# Shaping a minibinder for a Flavobacteriales outer membrane protein

How can a small helical protein grip a surface that is largely greasy, yet dotted with hydroxyls, amides and charges? It must cover the nonpolar patches without stranding polar groups away from water. Here the target is an outer membrane protein with a beta-barrel domain, from Flavobacteriales, and the binder has 70 residues and two helices.

All structures and effects are computed, with each outcome reflecting how a structure predictor rates the interface, and nothing is measured.

Target sequence: MKTKYIFALIMMTFLSGISQAQLTVHKMVHVGYVYQNQSFAELGGRLLFLNNDDVIYRLGVAGMMGNANGKFAVMPKVQGDILLNFQRNVDLYHSFYFLAGAEATTKYIAPKAGVTLFGLLDLTGGYAFPIDNEGINGKKLKGLNINFTLNLPIVLIHDLLN

Starting binder: DPEKEMLEAQLITNTILAIITYELIEELKKDIEEDDEEDEEDYIILTQFYIVFIFNVTTAIKALIKLLQQ

Predicted structure:
Amino acid sequence: MKTKYIFALIMMTFLSGISQAQLTVHKMVHVGYVYQNQSFAELGGRLLFLNNDDVIYRLGVAGMMGNANGKFAVMPKVQGDILLNFQRNVDLYHSFYFLAGAEATTKYIAPKAGVTLFGLLDLTGGYAFPIDNEGINGKKLKGLNINFTLNLPIVLIHDLLN
Amino acid sequence: DPEKEMLEAQLITNTILAIITYELIEELKKDIEEDDEEDEEDYIILTQFYIVFIFNVTTAIKALIKLLQQ
């Protein structure tokens, strides 16, 4: 009982803290695949904040969509990440960042970690703690969480409009 | 407009976070009531969730007010 709520408190505090970032550098849209007890599609947007050269903060909002128990399911998600520069011994073709963060929906909270290529392609794994026992459409969302995400800079879209 | 985009992001994200925190508060209160043994730590955790909830609500309201002033 207490372990769930202590982790949830830590995650919610983390997400709330990232939402206070004041440095807006880049805006992206994203699409993704989420495995959480089943397959979901995800569509949303992110803001990337540069705090210093080696650390990037990321805040996102998305909708997760899928079929759960034969019914269409949608839930909102907030996610926050810290992107840490991957140590490089070979220049010119490496820009992997370690990703550490959390995602929260109305049905679960999941710490997560992974890698991203230039913040464009994410692969993360994590563990979801359910908020309630009912889940979405009667399907409890607990355990292994996997995200594969494509992020697209909005700057490219603005360039096309000009 | 970067300021408008930041305020919109805060409004949306902090509102969702407040809703999620509220659900966590209600689940914790239910678990405390179902437990025959009262524990001081449970009420400390509950207090911290309320602080997080108020923080998110306040941030969302401030973002909304600033957006309406534009």

Every mutation is in the binder, and each round is built on and compared with the best design so far.

## Round 1

What happens with Asp39Ala in the loop and Thr59Lys in helix 2?

Prediction: The pair ranks far worse and is dropped. Asp39 originally forms a salt bridge with target Lys2, and Thr59 hydrogen-bonds to target Gln20. The variant cannot be placed reliably, so its contacts are unknown and either mutation could be responsible.

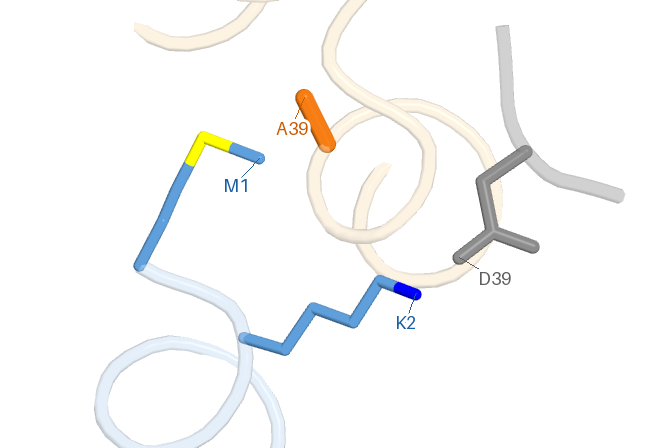
Asp39Ala near target Met1 and Lys2, with the variant laid onto the earlier pose (old side chain gray, new orange, target residues blue). Here and below, any dashes link polar atoms that lie close in one sampled model; the description keeps to bonds found in a majority of the models.

## Round 2

How does Asp31Glu in helix 1 fare?

Prediction: Predicted affinity is essentially unchanged, and Asp31 stays. The longer acid still touches target Met1 and Tyr5 and hydrogen-bonds to the latter. Binder Glu27 and Leu28 lose interactions with that tyrosine, at no evident net cost.

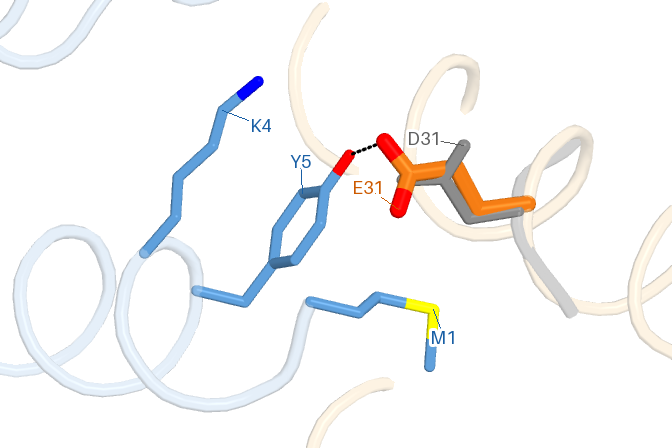
Asp31Glu with target Met1, Lys4 and Tyr5.

## Round 3

What do Gln10Tyr and Leu24Ala do in helix 1?

Prediction: The calculation strongly disfavors them, and neither is kept. Gln10 hydrogen-bonds to the backbone of target Ser19, while Leu24 nestles among target Ala8, Met12, Ile109 and Ile131. Alanine could leave a cavity and tyrosine could crowd its neighbors, but no dependable pose emerges to test either idea.

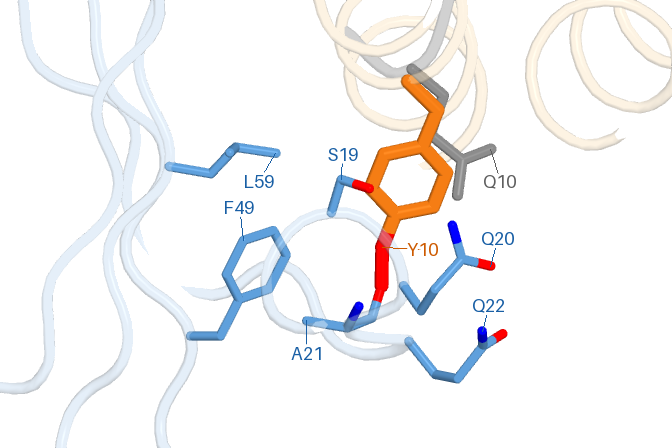
Gln10Tyr with target Ser19, Gln20, Ala21, Gln22, Phe49 and Leu59.

## Round 4

What is the effect of Phe55Trp in helix 2?

Prediction: The modelled interaction gets stronger, and Trp55 is carried forward. Phenylalanine lies against target Ser16 and Gln20; tryptophan keeps both and also reaches Gly17. Glycine has no side chain, so the broader ring probably covers an exposed stretch of the target's helix.

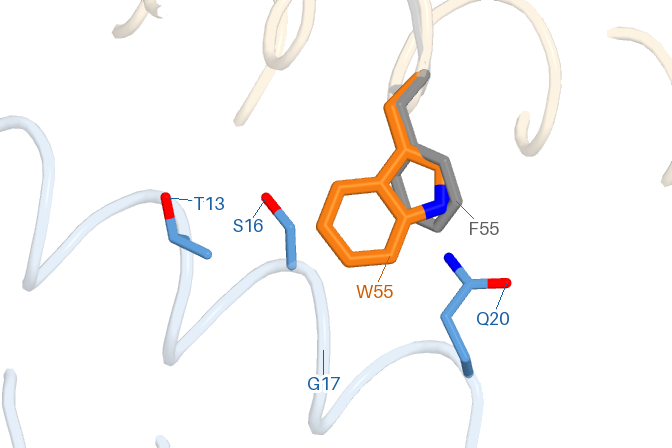
Phe55Trp with target Thr13, Ser16, Gly17 and Gln20.

## Round 5

How does the design respond to Phe49Gln in helix 2?

Prediction: Predicted affinity is much lower, so Phe49 remains. Its ring rests against target Tyr5, Ala8 and Leu9, whereas glutamine only grazes Tyr5 and Leu9. Binder Leu24 and Val52 also lose target Met12, and Trp55 loses target Gly17, suggesting that the ring supports the surrounding hydrophobic packing.

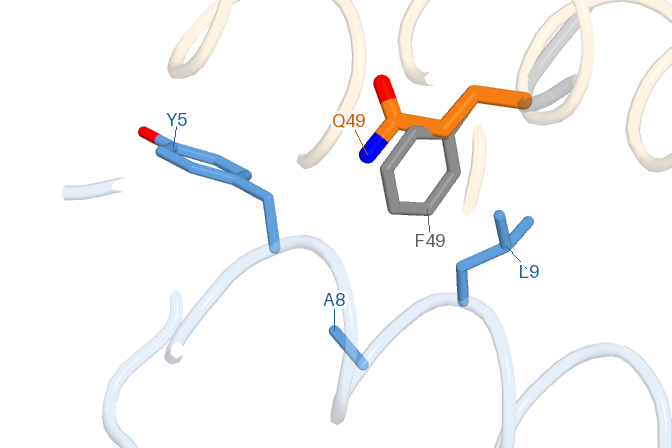
Phe49Gln with target Tyr5, Ala8 and Leu9.

## Round 6

What follows from Glu27Ala in helix 1 and Asn56Ser in helix 2?

Prediction: The predicted effect is negative, and both are discarded. Ala27 keeps its backbone hydrogen bond and contact with target Tyr5 but cannot reach target Ile131 or Asp132. Ser56 merely brushes target Ser16, to which asparagine hydrogen-bonds. Either shortening could explain the decline.

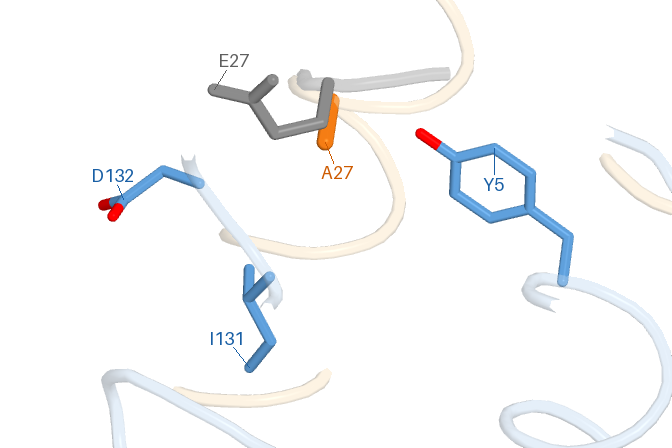
Glu27Ala with target Tyr5, Ile131 and Asp132.

## Round 7

What does Glu5Trp do near the start of helix 1?

Prediction: It ranks worse, and the best design so far stands. Tryptophan still touches target Lys27 and adds target Leu47, but gives up glutamate's salt bridge to the lysine. Binder Val52 also loses target Met12. The added nonpolar contact apparently fails to repay these losses.

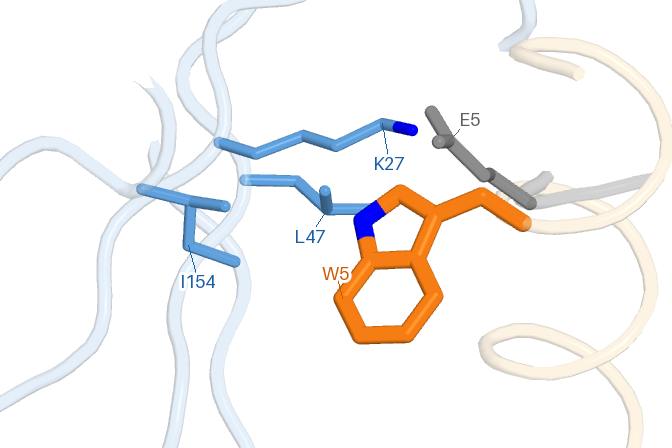
Glu5Trp with target Lys27, Leu47 and Ile154.

## Round 8

How do Glu5Asp and Thr13Val in helix 1 compare?

Prediction: Predicted affinity is higher, and both are carried forward. Asp5 preserves the salt bridge to target Lys27, and Val13 touches target Leu59 and Val78 just as threonine does. The contacts therefore do not explain the gain. Trading a hydroxyl for a methyl may suit those greasy strand residues, but neither mutation is tested alone.

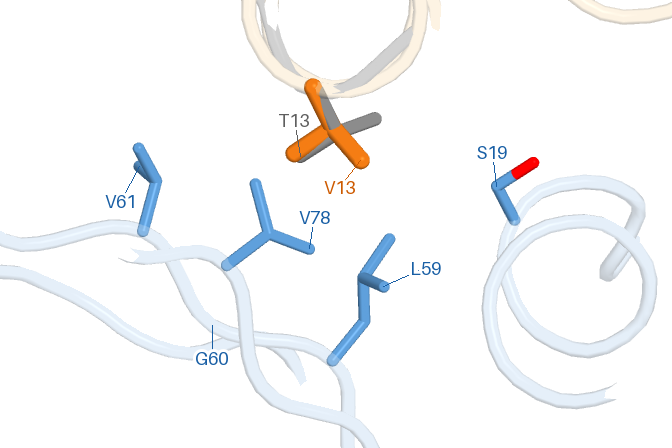
Thr13Val with target Ser19, Leu59, Gly60, Val61 and Val78.

## Round 9

What comes of Leu28Met in helix 1?

Prediction: The ranking hardly moves, and Leu28 stays. Methionine, similarly sized and nonpolar, keeps both the contact and the backbone hydrogen bond with target Tyr5, although binder Glu27 no longer leans on that residue.

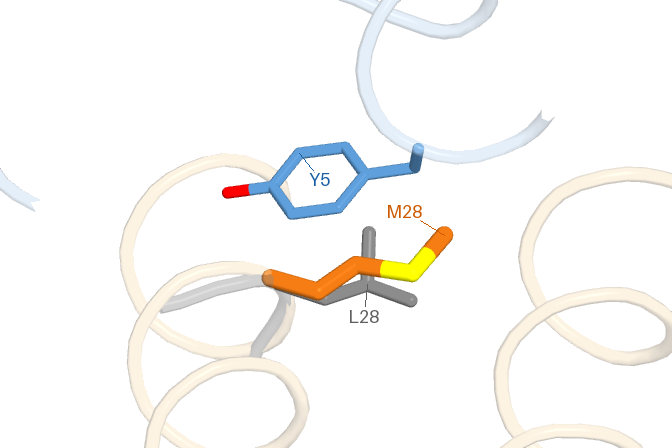
Leu28Met with target Tyr5.

## Round 10

What about Asp5Tyr with Ile20Met, both in helix 1?

Prediction: The calculation disfavors this pair heavily, and it is set aside. Asp5 pairs with target Lys27, and Ile20 sits among target Met12, Ala104, Thr105 and Thr106. Tyrosine removes the charge and methionine changes the shape, but the variant's placement is too uncertain to assign a cause.

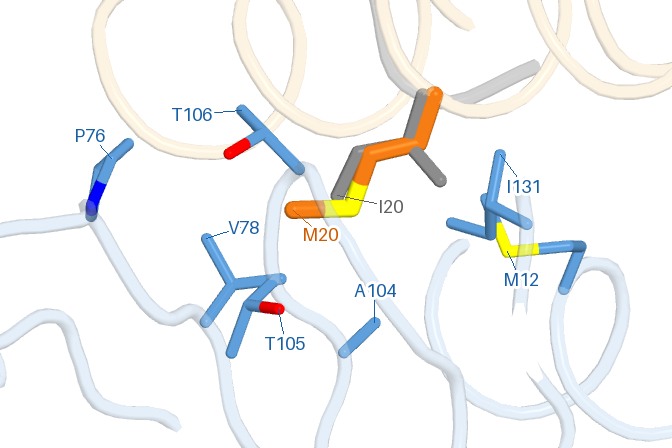
Ile20Met with target Met12, Pro76, Val78, Ala104, Thr105, Thr106 and Ile131.

## Round 11

How do Ile16Leu and Glu27Gln in helix 1 perform?

Prediction: The predicted effect is positive, and both join the best design so far. Leu16 keeps isoleucine's contacts with target Pro76 and Val78, while binder Val13 loses the latter. Gln27 retains its backbone hydrogen bond to target Tyr5 but now rests only against target Asp132, releasing Tyr5 and Ile131. Removing a negative charge beside that aspartate may ease repulsion, and leucine suits helices well, but their contributions cannot be separated.

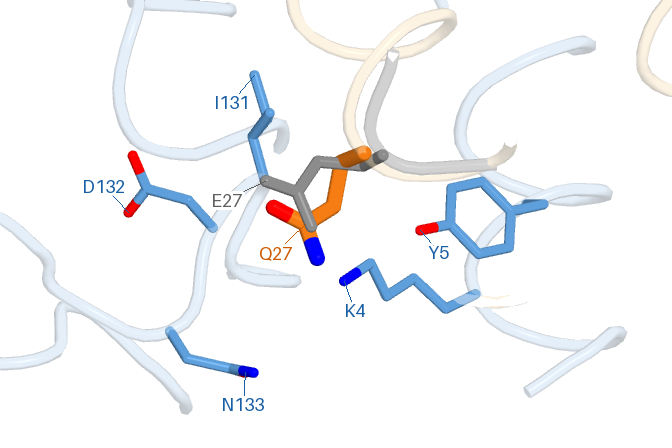
Glu27Gln with target Lys4, Tyr5, Ile131, Asp132 and Asn133.

## Round 12

What results from Leu16Glu in helix 1 and Phe49Val in helix 2?

Prediction: The modelled interaction gets much weaker, and neither is retained. Glu16 loses target Pro76 and puts a charge against nonpolar target Val78. Val49 loses target Tyr5 and Ala8 and only skims Leu9. As in round 5, replacing the ring coincides with binder Leu24 leaving target Met12, though the new acid may also hurt.

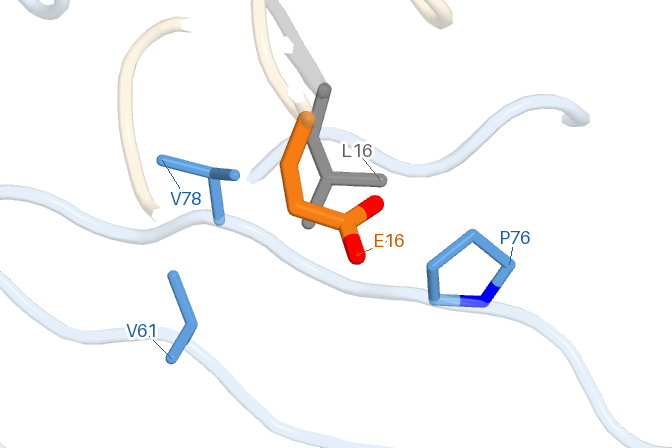
Leu16Glu with target Val61, Pro76 and Val78.

## Round 13

What is the effect of Leu17Met in helix 1 with Glu41Arg in helix 2?

Prediction: Predicted affinity is lower, so both are dropped. Met17 matches leucine's contacts with target Met12, Leu15 and Val78. Arg41 forfeits the salt bridge to target Lys2 and finds no lasting partner. Charge reversal is a plausible cause, though methionine's flexibility could contribute.

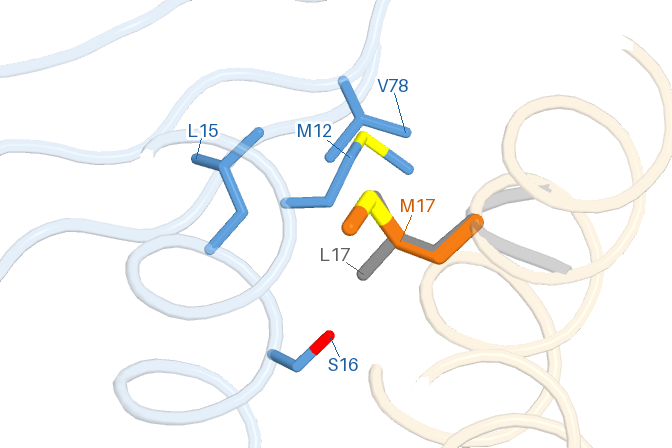
Leu17Met with target Met12, Leu15, Ser16 and Val78.

## Round 14

What does Asp35Tyr do in the loop?

Prediction: The predicted effect is neutral, and Asp35 stays. Tyrosine settles against target Met1, which aspartate scarcely reaches, and binder Glu23 gains target Thr106. Covering a probably mobile chain end may be worth little.

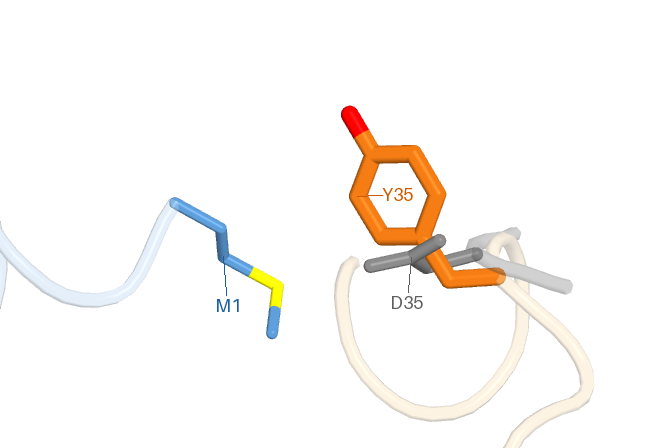
Asp35Tyr with target Met1.

## Round 15

How do Leu16Tyr in helix 1 and Glu41Tyr in helix 2 fare?

Prediction: The variant ranks about level and is not adopted. Tyr16 keeps target Pro76 and Val78, adds Lys77, Thr105 and Thr106, and hydrogen-bonds to the backbone of Pro76 and Thr106. Tyr41 loses the salt bridge to target Lys2, and binder Ile12 loses target Val61. Gains and losses may cancel, or each may matter little.

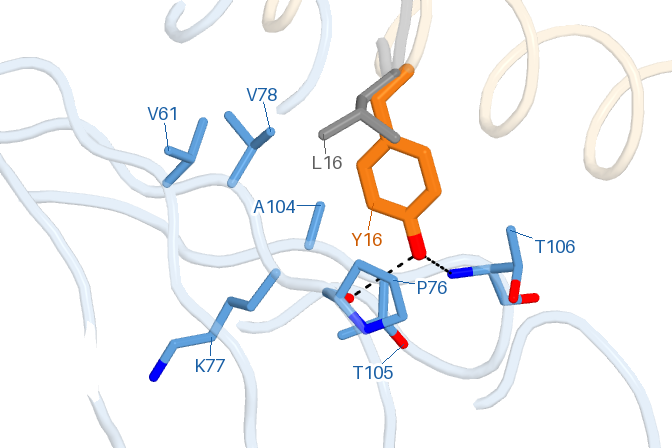
Leu16Tyr with target Val61, Pro76, Lys77, Val78, Ala104, Thr105 and Thr106.

## Round 16

What does Leu28Met do now that its neighbor is Gln27?

Prediction: The modelled interaction is again about as strong, and Leu28 remains. Methionine reproduces leucine's contact and backbone hydrogen bond with target Tyr5. Binder Ile45 picks up target Ile6 without evident benefit.

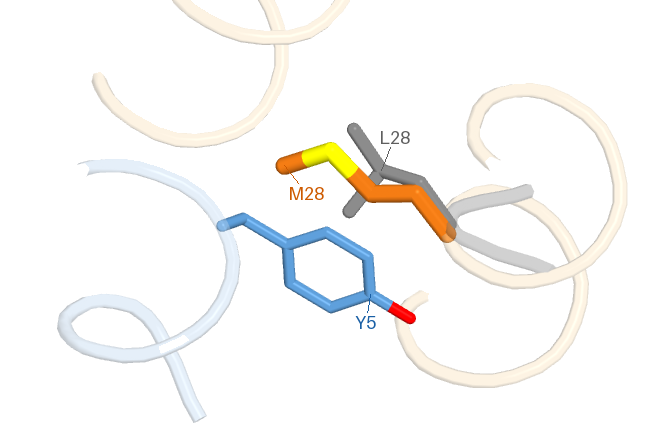
Leu28Met with target Tyr5.

## Round 17

What happens with Leu28Val at the same position?

Prediction: It is disfavored by the calculation and discarded. Valine still touches target Tyr5 but loses the backbone hydrogen bond, while binder Gln27 gains that tyrosine and binder Asp42 pairs with target Lys2. The same bond disappears harmlessly in round 2, so valine's shorter reach and poorer fit in helices may be the better explanation.

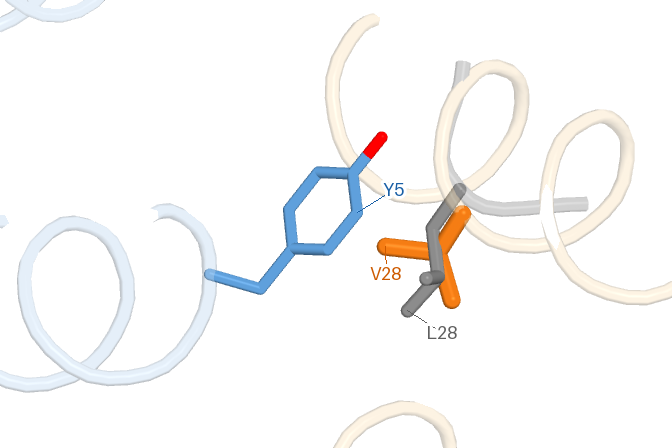
Leu28Val with target Tyr5.

## What does this target want from a binder?

The best design overall comes from round 11 and carries Glu5Asp, Thr13Val, Ile16Leu, Glu27Gln and Phe55Trp. It ranks far better than the start, and its interface is predicted with confidence.

Final binder: DPEKDMLEAQLIVNTLLAIITYELIEQLKKDIEEDDEEDEEDYIILTQFYIVFIWNVTTAIKALIKLLQQ

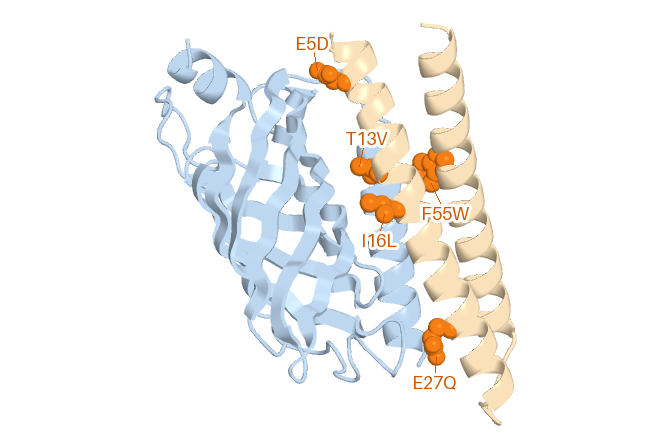
The final complex, with the target pale blue, the binder pale orange and side chains that differ from the start as orange spheres.

The predictions favor a hydrophobic center. Binder Ile12, Val13 and Leu16 cover the target's strands, while Leu17, Ile20, Leu24 and Val52 surround target Met12. The clearest evidence from single mutations supports aromatic Phe49 against target Tyr5, Ala8 and Leu9, and broad Trp55 over target Gly17. At binder position 28, leucine or methionine serves better than valine.

Around that center, the favored design has acids facing lysines: binder Asp5 with target Lys27, and binder Asp39 and Glu41 with target Lys2. Neutral Gln27 sits beside target Asp132. Binder Gln10, Asn14, Asp31, Asn56 and Thr59 supply hydrogen bonds to target Ser19, Tyr5, Ser16 and Gln20, though most are not tested individually.

The calculations argue against replacing the ring at binder position 49 or trading the acid at 5 for an aromatic. With less certainty, since these mutations come in pairs, they disfavor a charge at 16, a positive residue at 41 and a truncated side chain at 24. Extra contacts alone do not ensure higher predicted affinity.